The target is a YARHG domain-containing protein from Hyphomicrobiales: MPRLLMISLCLSLSTAPAFAQALCDEMWAERNAIYFDAGYCFKTTRAKAAFGDNADCRYDNIADVPLTARNRADIADILQRERSAGCPR

The starting binder is a nanobody, numbered sequentially along its chain: QVQLVESGGGLVQAGGSLRLSCVVSGSIDNVDSYGWYRQAPGKQRELVAAIFGESVIYYVDSVKGRFTISKDNAKKTVYLQMNSLKPEDTADYFCNLKFRRSGYYDVWGQGTQVTVSS

The two are predicted to dock like this:
Amino acid sequence: MPRLLMISLCLSLSTAPAFAQALCDEMWAERNAIYFDAGYCFKTTRAKAAFGDNADCRYDNIADVPLTARNRADIADILQRERSAGCPR
Amino acid sequence: QVQLVESGGGLVQAGGSLRLSCVVSGSIDNVDSYGWYRQAPGKQRELVAAIFGESVIYYVDSVKGRFTISKDNAKKTVYLQMNSLKPEDTADYFCNLKFRRSGYYDVWGQGTQVTVSS
């Protein structure tokens, strides 16, 4: 008996909530603005496009970026909010 | 207590321009970000443009090169210049300020409607 007709369960997996995606994009922008302001040279096409194509960046290695204690706390809070919202990595 | 009042929305033909203004009443000390958001019918609210801190500017891909966010601290006003408008830009547009305090504190305006006709 072919039970392949029950594959309609894929609908629940294919639709990550559109509401969560817009919120995730906002938090992504917020977090990366901190790295941009600190002079990080972005590696991904998305981040370069969003923040001026690395025109004036100073630090290629994320470990060398001179983040303040405030910067680190803000990034950690944003990351926690991204995790709680189920944002993609 | 901070309040935001948007203005400048309206009906415009495709290819046209509008300038939105958001006047802030109250203190702008400790503002973490200034933002313009939009919500089209049946869609969720999305970030359109932001100023993070004093000068870090962000635009969503669909408006890059067409929209410009700016602020005037002396007038406590945030602007969105919208050029080359398209029907898909039709939405309610909202001004937002975020303050860096415990867990981020948001203030929203009432919104101003932008309608772009083909």

All structures and binding effects here are model predictions, and experiments might show something different.

Would F52->L, in the binder's CDR2, help or hurt the interaction? It is predicted to hurt badly. F52 rests against the target's A29, E30 and A33, and with leucine there the nanobody has no reliable bound position. The small alanines probably leave a shallow surface that a flat ring covers better than a branched chain. The starting design remains the running best.

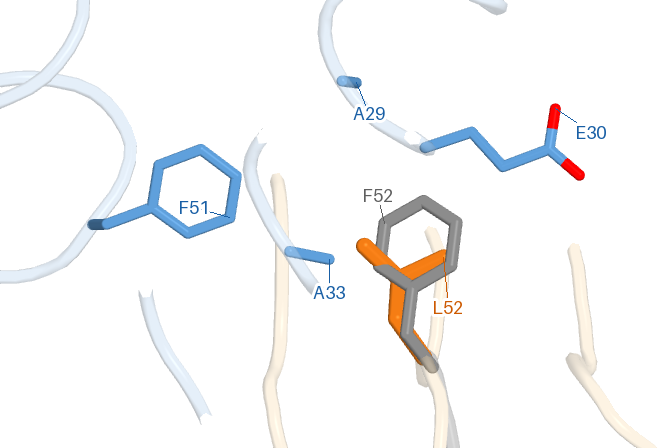
F52->L overlaid on the earlier pose, with the old side chain gray, the new one orange and target residues A29, E30, A33 and F51 blue. Each close-up shows one of several predicted models, with close polar atoms joined by dashes; the description keeps to bonds found in a majority of the models.

Does the CDR3 mutant Y104->N show enhanced affinity over the running best? No, predicted affinity is comparable. Tyrosine lies against the target's R81, whereas asparagine makes no lasting contact, and the binder's R100 now leans on the target's R70. The tyrosine contact seems dispensable, but the swap is not kept.

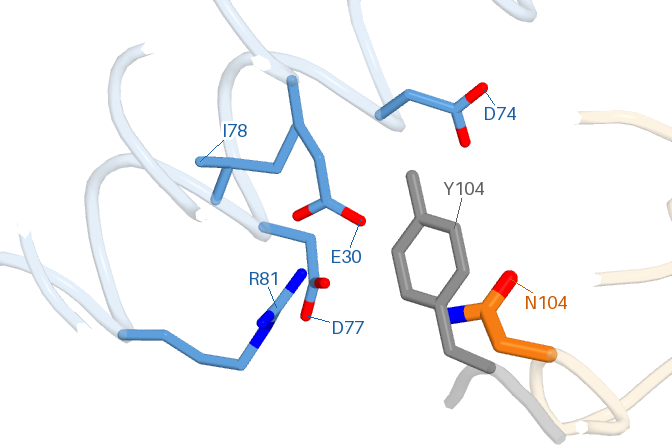
Y104->N with the target's E30, D74, D77, I78 and R81.

Does binding rise after F52->H in CDR2? No, predicted binding falls steeply, and no convincing complex forms. Histidine keeps a ring but is smaller and more polar, which suggests that the target patch around A29 and A33 needs a broad, nonpolar face. F52 stays.

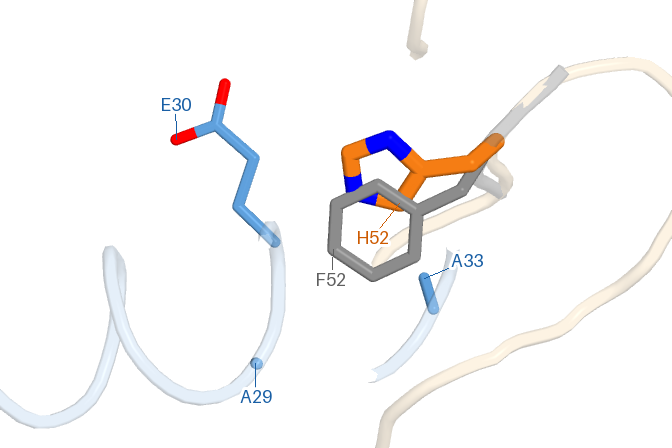
F52->H overlaid on the earlier pose, beside the target's A29, E30 and A33.

Is G53->L, also in CDR2, a gain-of-affinity swap? Yes, predicted affinity improves. Glycine has no side chain to offer, while leucine reaches the target's I34 and D37. The added nonpolar contact apparently outweighs the loss of a salt bridge between the binder's R100 and the target's D74. This mutant becomes the running best.

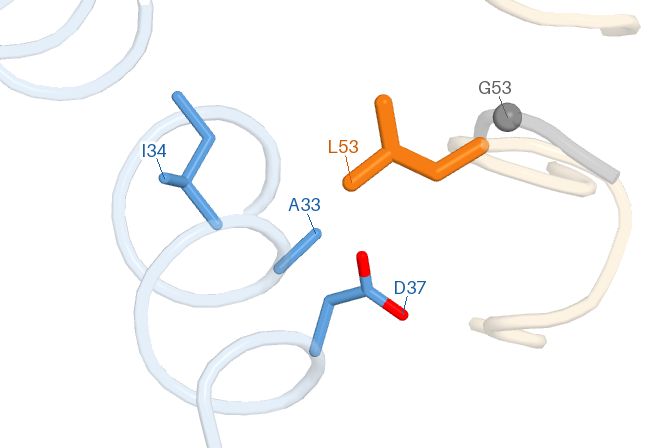
G53->L with the target's A33, I34 and D37.

Is the CDR3 mutant Y105->L a stronger or weaker binder than the running best? Neither, as the prediction puts them about on par. Neither side chain holds a contact with the target, so the interface probably feels little difference. Y105 is retained.

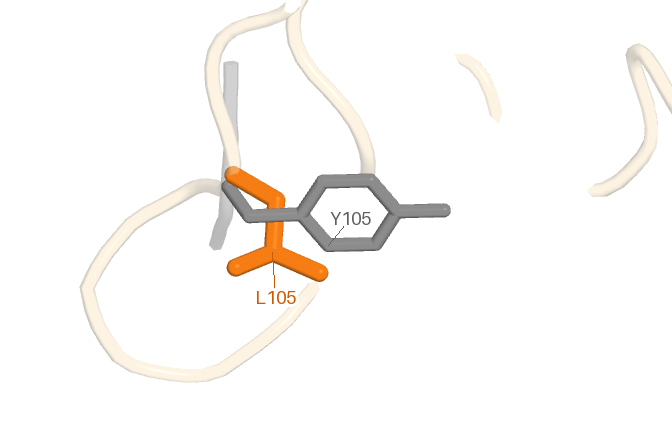
Y105->L, with no target residue near enough to draw.

Would Y58->I in CDR2 help or hurt? It hurts modelled binding severely. Tyrosine covers the target's A29 and A50, and the isoleucine mutant cannot be placed on the target with confidence. A shorter, branched side chain may be unable to span those alanines, and the swap is dropped.

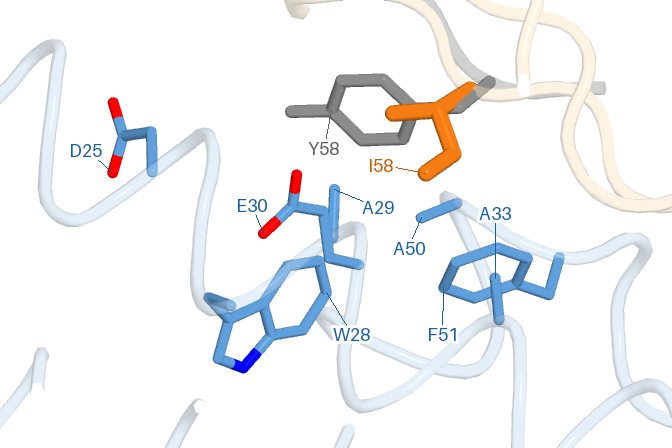
Y58->I overlaid on the earlier pose, near target residues including A29, A50 and F51.

Does R100->Y in CDR3 enhance affinity? No, computed affinity is greatly diminished. Arginine lies against the target's R70 despite their shared positive charge, while tyrosine meets the target's E30 and I78 instead. The binder's Y58 and Y104 pick up the target's F51 and R81, respectively, and its framework Q44 loses its packing against the target's F19. These contacts do not readily explain so large a fall. R100 stays.

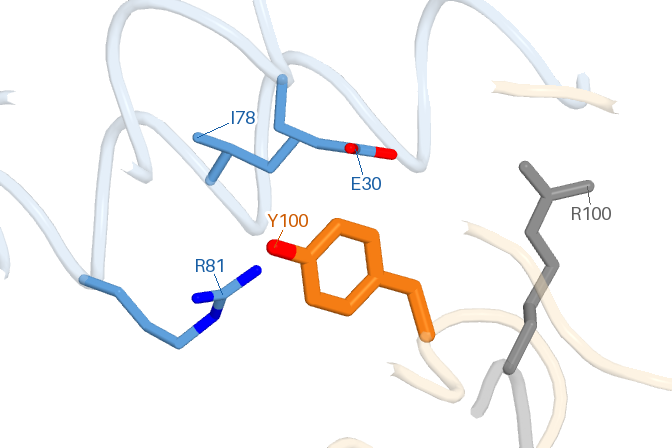
R100->Y with the target's E30, I78 and R81, the old binder overlaid on the new pose.

Does binding rise when S55->G in CDR2 is combined with Y104->F in CDR3? No, it is predicted to fall. Glycine gives up serine's faint touch on the target's D37, and phenylalanine meets the target's R81, which Y104 does not hold in the running best. The nanobody also shifts: its Y37, Q44 and L53 lose packing against the target's E26, F19 and D37, respectively, while its K98 and E54 settle against E26 and D37. The cost cannot be assigned to either swap alone, and neither is kept.

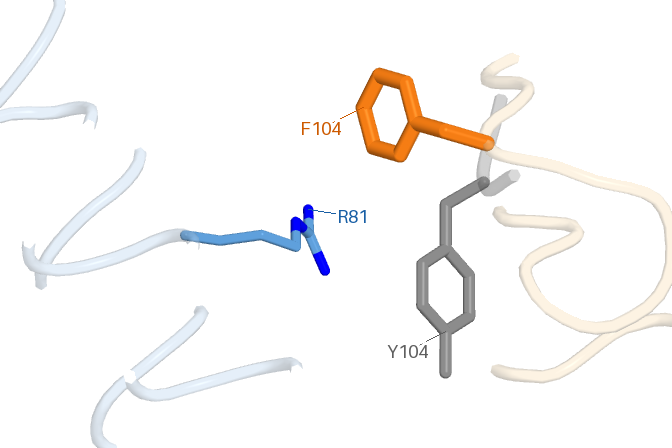
Y104->F with the target's R81, the old binder overlaid on the new pose.

Is the CDR2 mutant V56->K stronger or weaker than the running best? It is predicted to be far weaker. Valine nestles among the target's A33, F36, D37 and F51, and lysine leaves no dependable binding arrangement. A long, charged chain probably suits this largely nonpolar hollow poorly, even with an aspartate nearby. V56 stays.

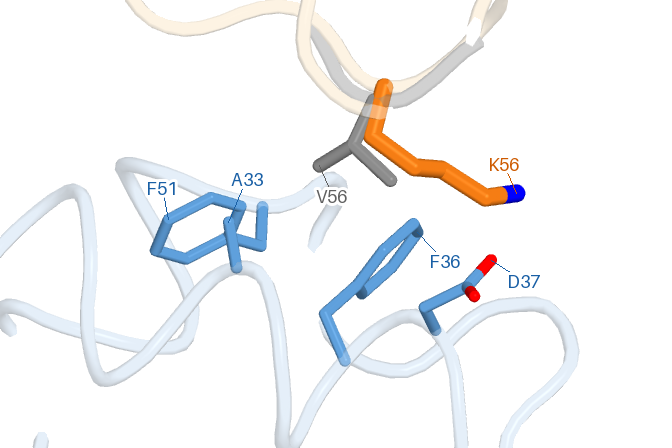
V56->K overlaid on the earlier pose, among the target's A33, F36, D37 and F51.

Would R101->F together with Y104->R, both in CDR3, help or hurt? They are predicted to help. R101 only grazes the target's R70, and its replacement has no stable contact in this mutant. The new R104 forms a salt bridge with the target's E30, though it also sits near the target's positive R81. Either the bridge or the removal of a positive charge beside R70 could contribute, and both swaps enter the running best.

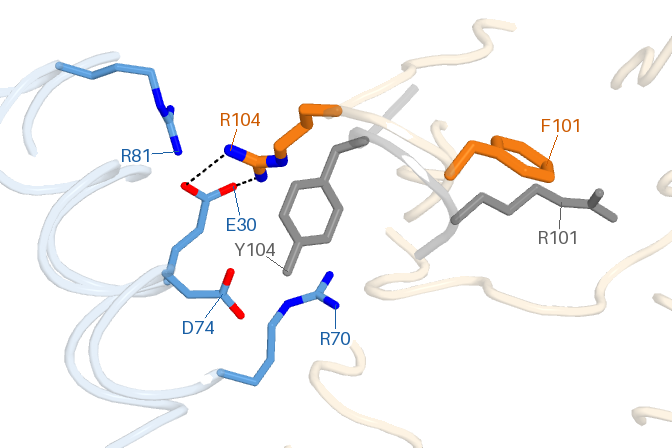
R101->F and Y104->R with the target's E30, R70, D74 and R81.

Does the CDR2 pair V56->F and Y59->L bring a gain in affinity? No, it sharply reduces predicted affinity, leaving the bound position uncertain. Y59 has no regular target contact, so a plausible cause is phenylalanine crowding valine's hollow beside the target's F36 and F51. An effect of Y59->L cannot be excluded, and both swaps are discarded.

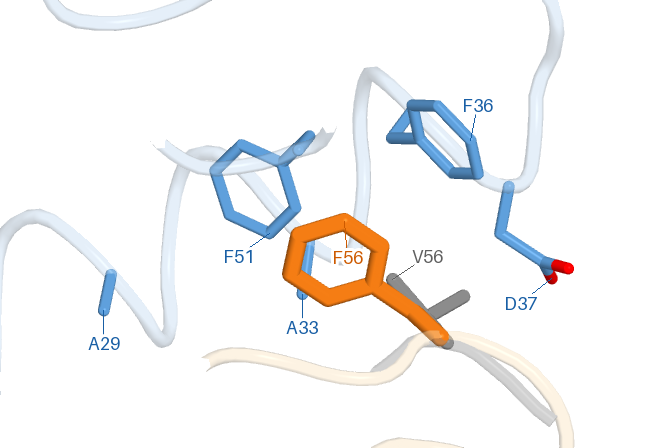
V56->F overlaid on the earlier pose, with the target's A29, A33, F36, D37 and F51.

Does binding rise after S55->R in CDR2? No, predicted binding stays flat. Serine's glancing contact with the target's D37 becomes a salt bridge, but the cost of ordering a flexible arginine and stripping water from the charges may cancel the benefit. S55 is retained.

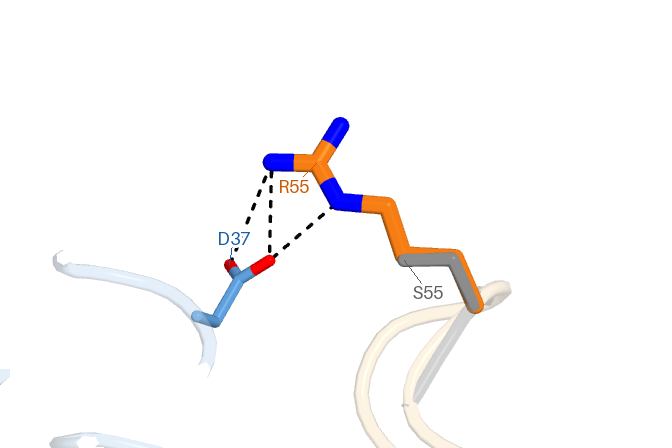
S55->R with the target's D37.

Is the CDR2 mutant V56->E a stronger or weaker binder? It is expected to be much weaker. Valine's fit among the target's A33, F36, D37 and F51 gives way to an ill-defined complex. Like lysine, glutamate would bring charge into a mostly nonpolar site, and D37 may also repel it. The running best is unchanged.

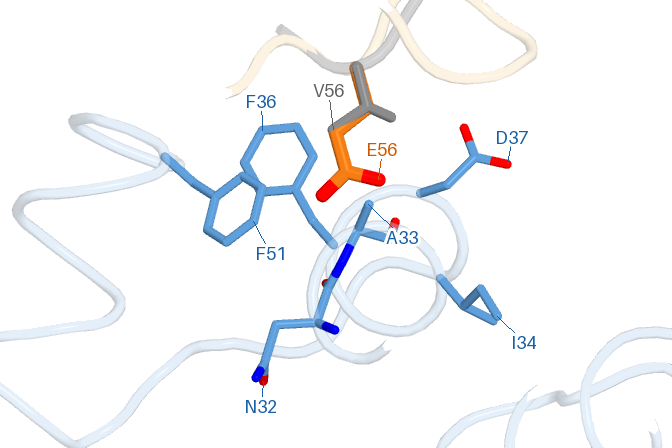
V56->E overlaid on the earlier pose, near target residues including A33, F36, D37 and F51.

Would V31->A in CDR1 help or hurt? It helps, according to the prediction. Neither valine nor alanine holds a target contact, but the binder's S102 in CDR3 gains a hydrogen bond to the target's D74. The effect is presumably indirect, with the smaller side chain perhaps letting the loops settle differently. This mutant becomes the running best.

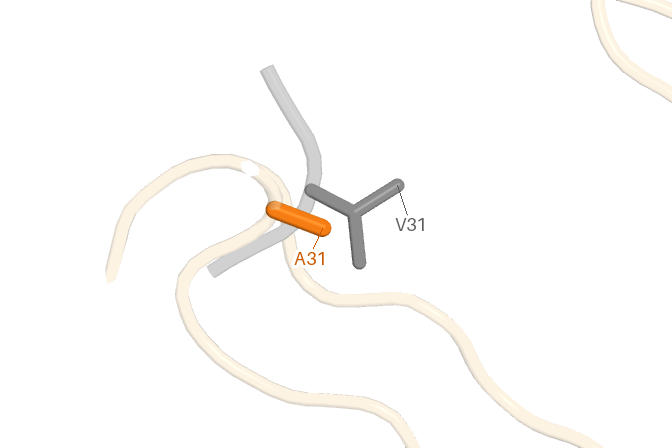
V31->A, with no target residue near enough to draw.

Does the CDR2 mutant Y58->H show enhanced affinity? No, predicted affinity is heavily diminished. Tyrosine here spans the target's A29, A50 and F51, while histidine yields no trustworthy placement. Since isoleucine also fares poorly, the site seems to need a large aromatic surface that neither replacement supplies. Y58 stays.

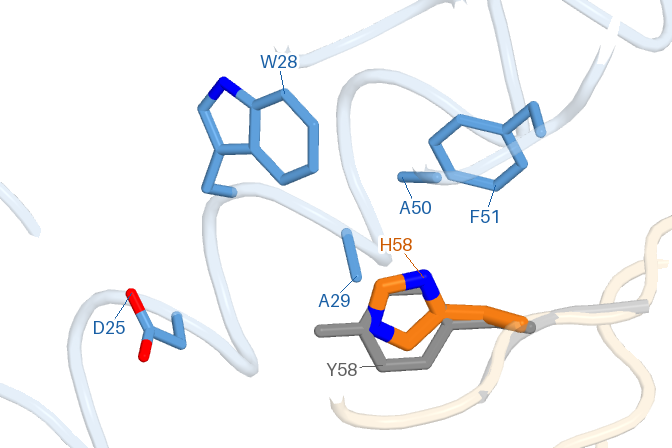
Y58->H overlaid on the earlier pose, with the target's D25, W28, A29, A50 and F51.

Is L53->N in CDR2 a gain-of-affinity swap? No, it greatly reduces computed affinity. Leucine presses against the target's I34 and D37, while the similarly sized but polar asparagine only brushes them and A33, suggesting that nonpolar character matters. The mutant also loses contacts that the running best has by now acquired: the binder's F101 leaves the target's E30, and its D32 loses a salt bridge to the target's R70, though it also escapes the target's like-charged D74. L53 stays.

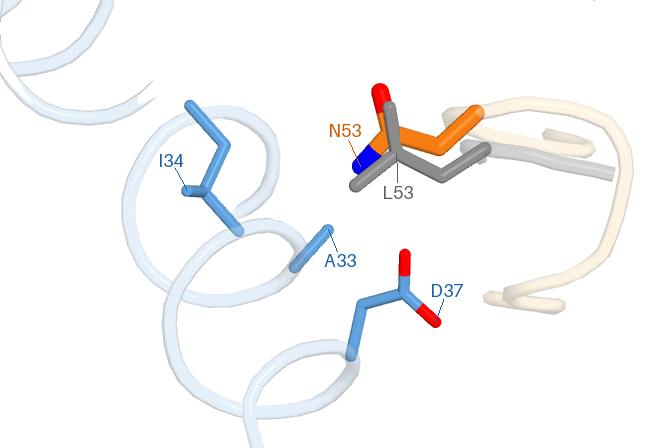
L53->N with the target's A33, I34 and D37.

The best design overall carries V31->A, G53->L, R101->F and Y104->R, and is predicted to bind far better than the start, with a confidently modelled interface: QVQLVESGGGLVQAGGSLRLSCVVSGSIDNADSYGWYRQAPGKQRELVAAIFLESVIYYVDSVKGRFTISKDNAKKTVYLQMNSLKPEDTADYFCNLKFRFSGRYDVWGQGTQVTVSS

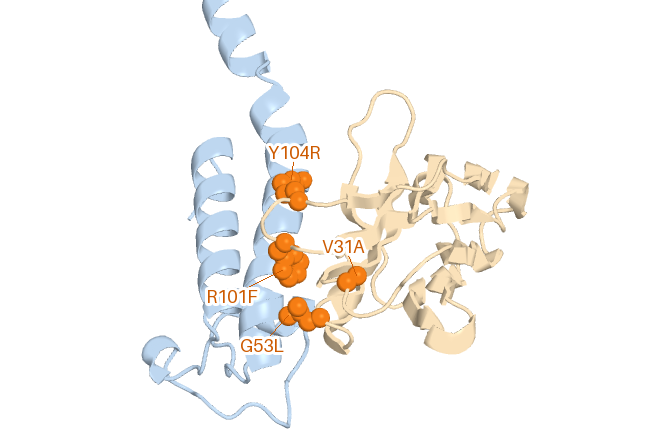
The whole final complex, with the target pale blue, the binder pale orange and side chains that differ from the start as orange spheres.

For this target, the predictions favor a binder whose CDR2 lays well-fitted, largely nonpolar side chains on the helices. That means phenylalanine at 52 over the target's A29, E30 and A33, leucine at 53 against its I34 and D37, compact valine at 56 beside its F36 and F51, and tyrosine at 58 across its A29, A50 and F51.

Around this core, the favored design pairs the binder's K98, R100 and D32 with the target's oppositely charged E26, D74 and R70, respectively, though only R100 is probed by a swap. It also has a small alanine at 31, and phenylalanine at 101 together with arginine at 104. In the final complex, F101 lies against the target's E30, I34, D74 and I78 and the binder's S102 hydrogen-bonds to D74, while R104 no longer shows its salt bridge.

The predictions argue against smaller side chains at binder positions 52 and 58, a polar one at 53, charge and probably bulk at 56, and tyrosine at 100. They show no clear gain from arginine at 55 or leucine at 105.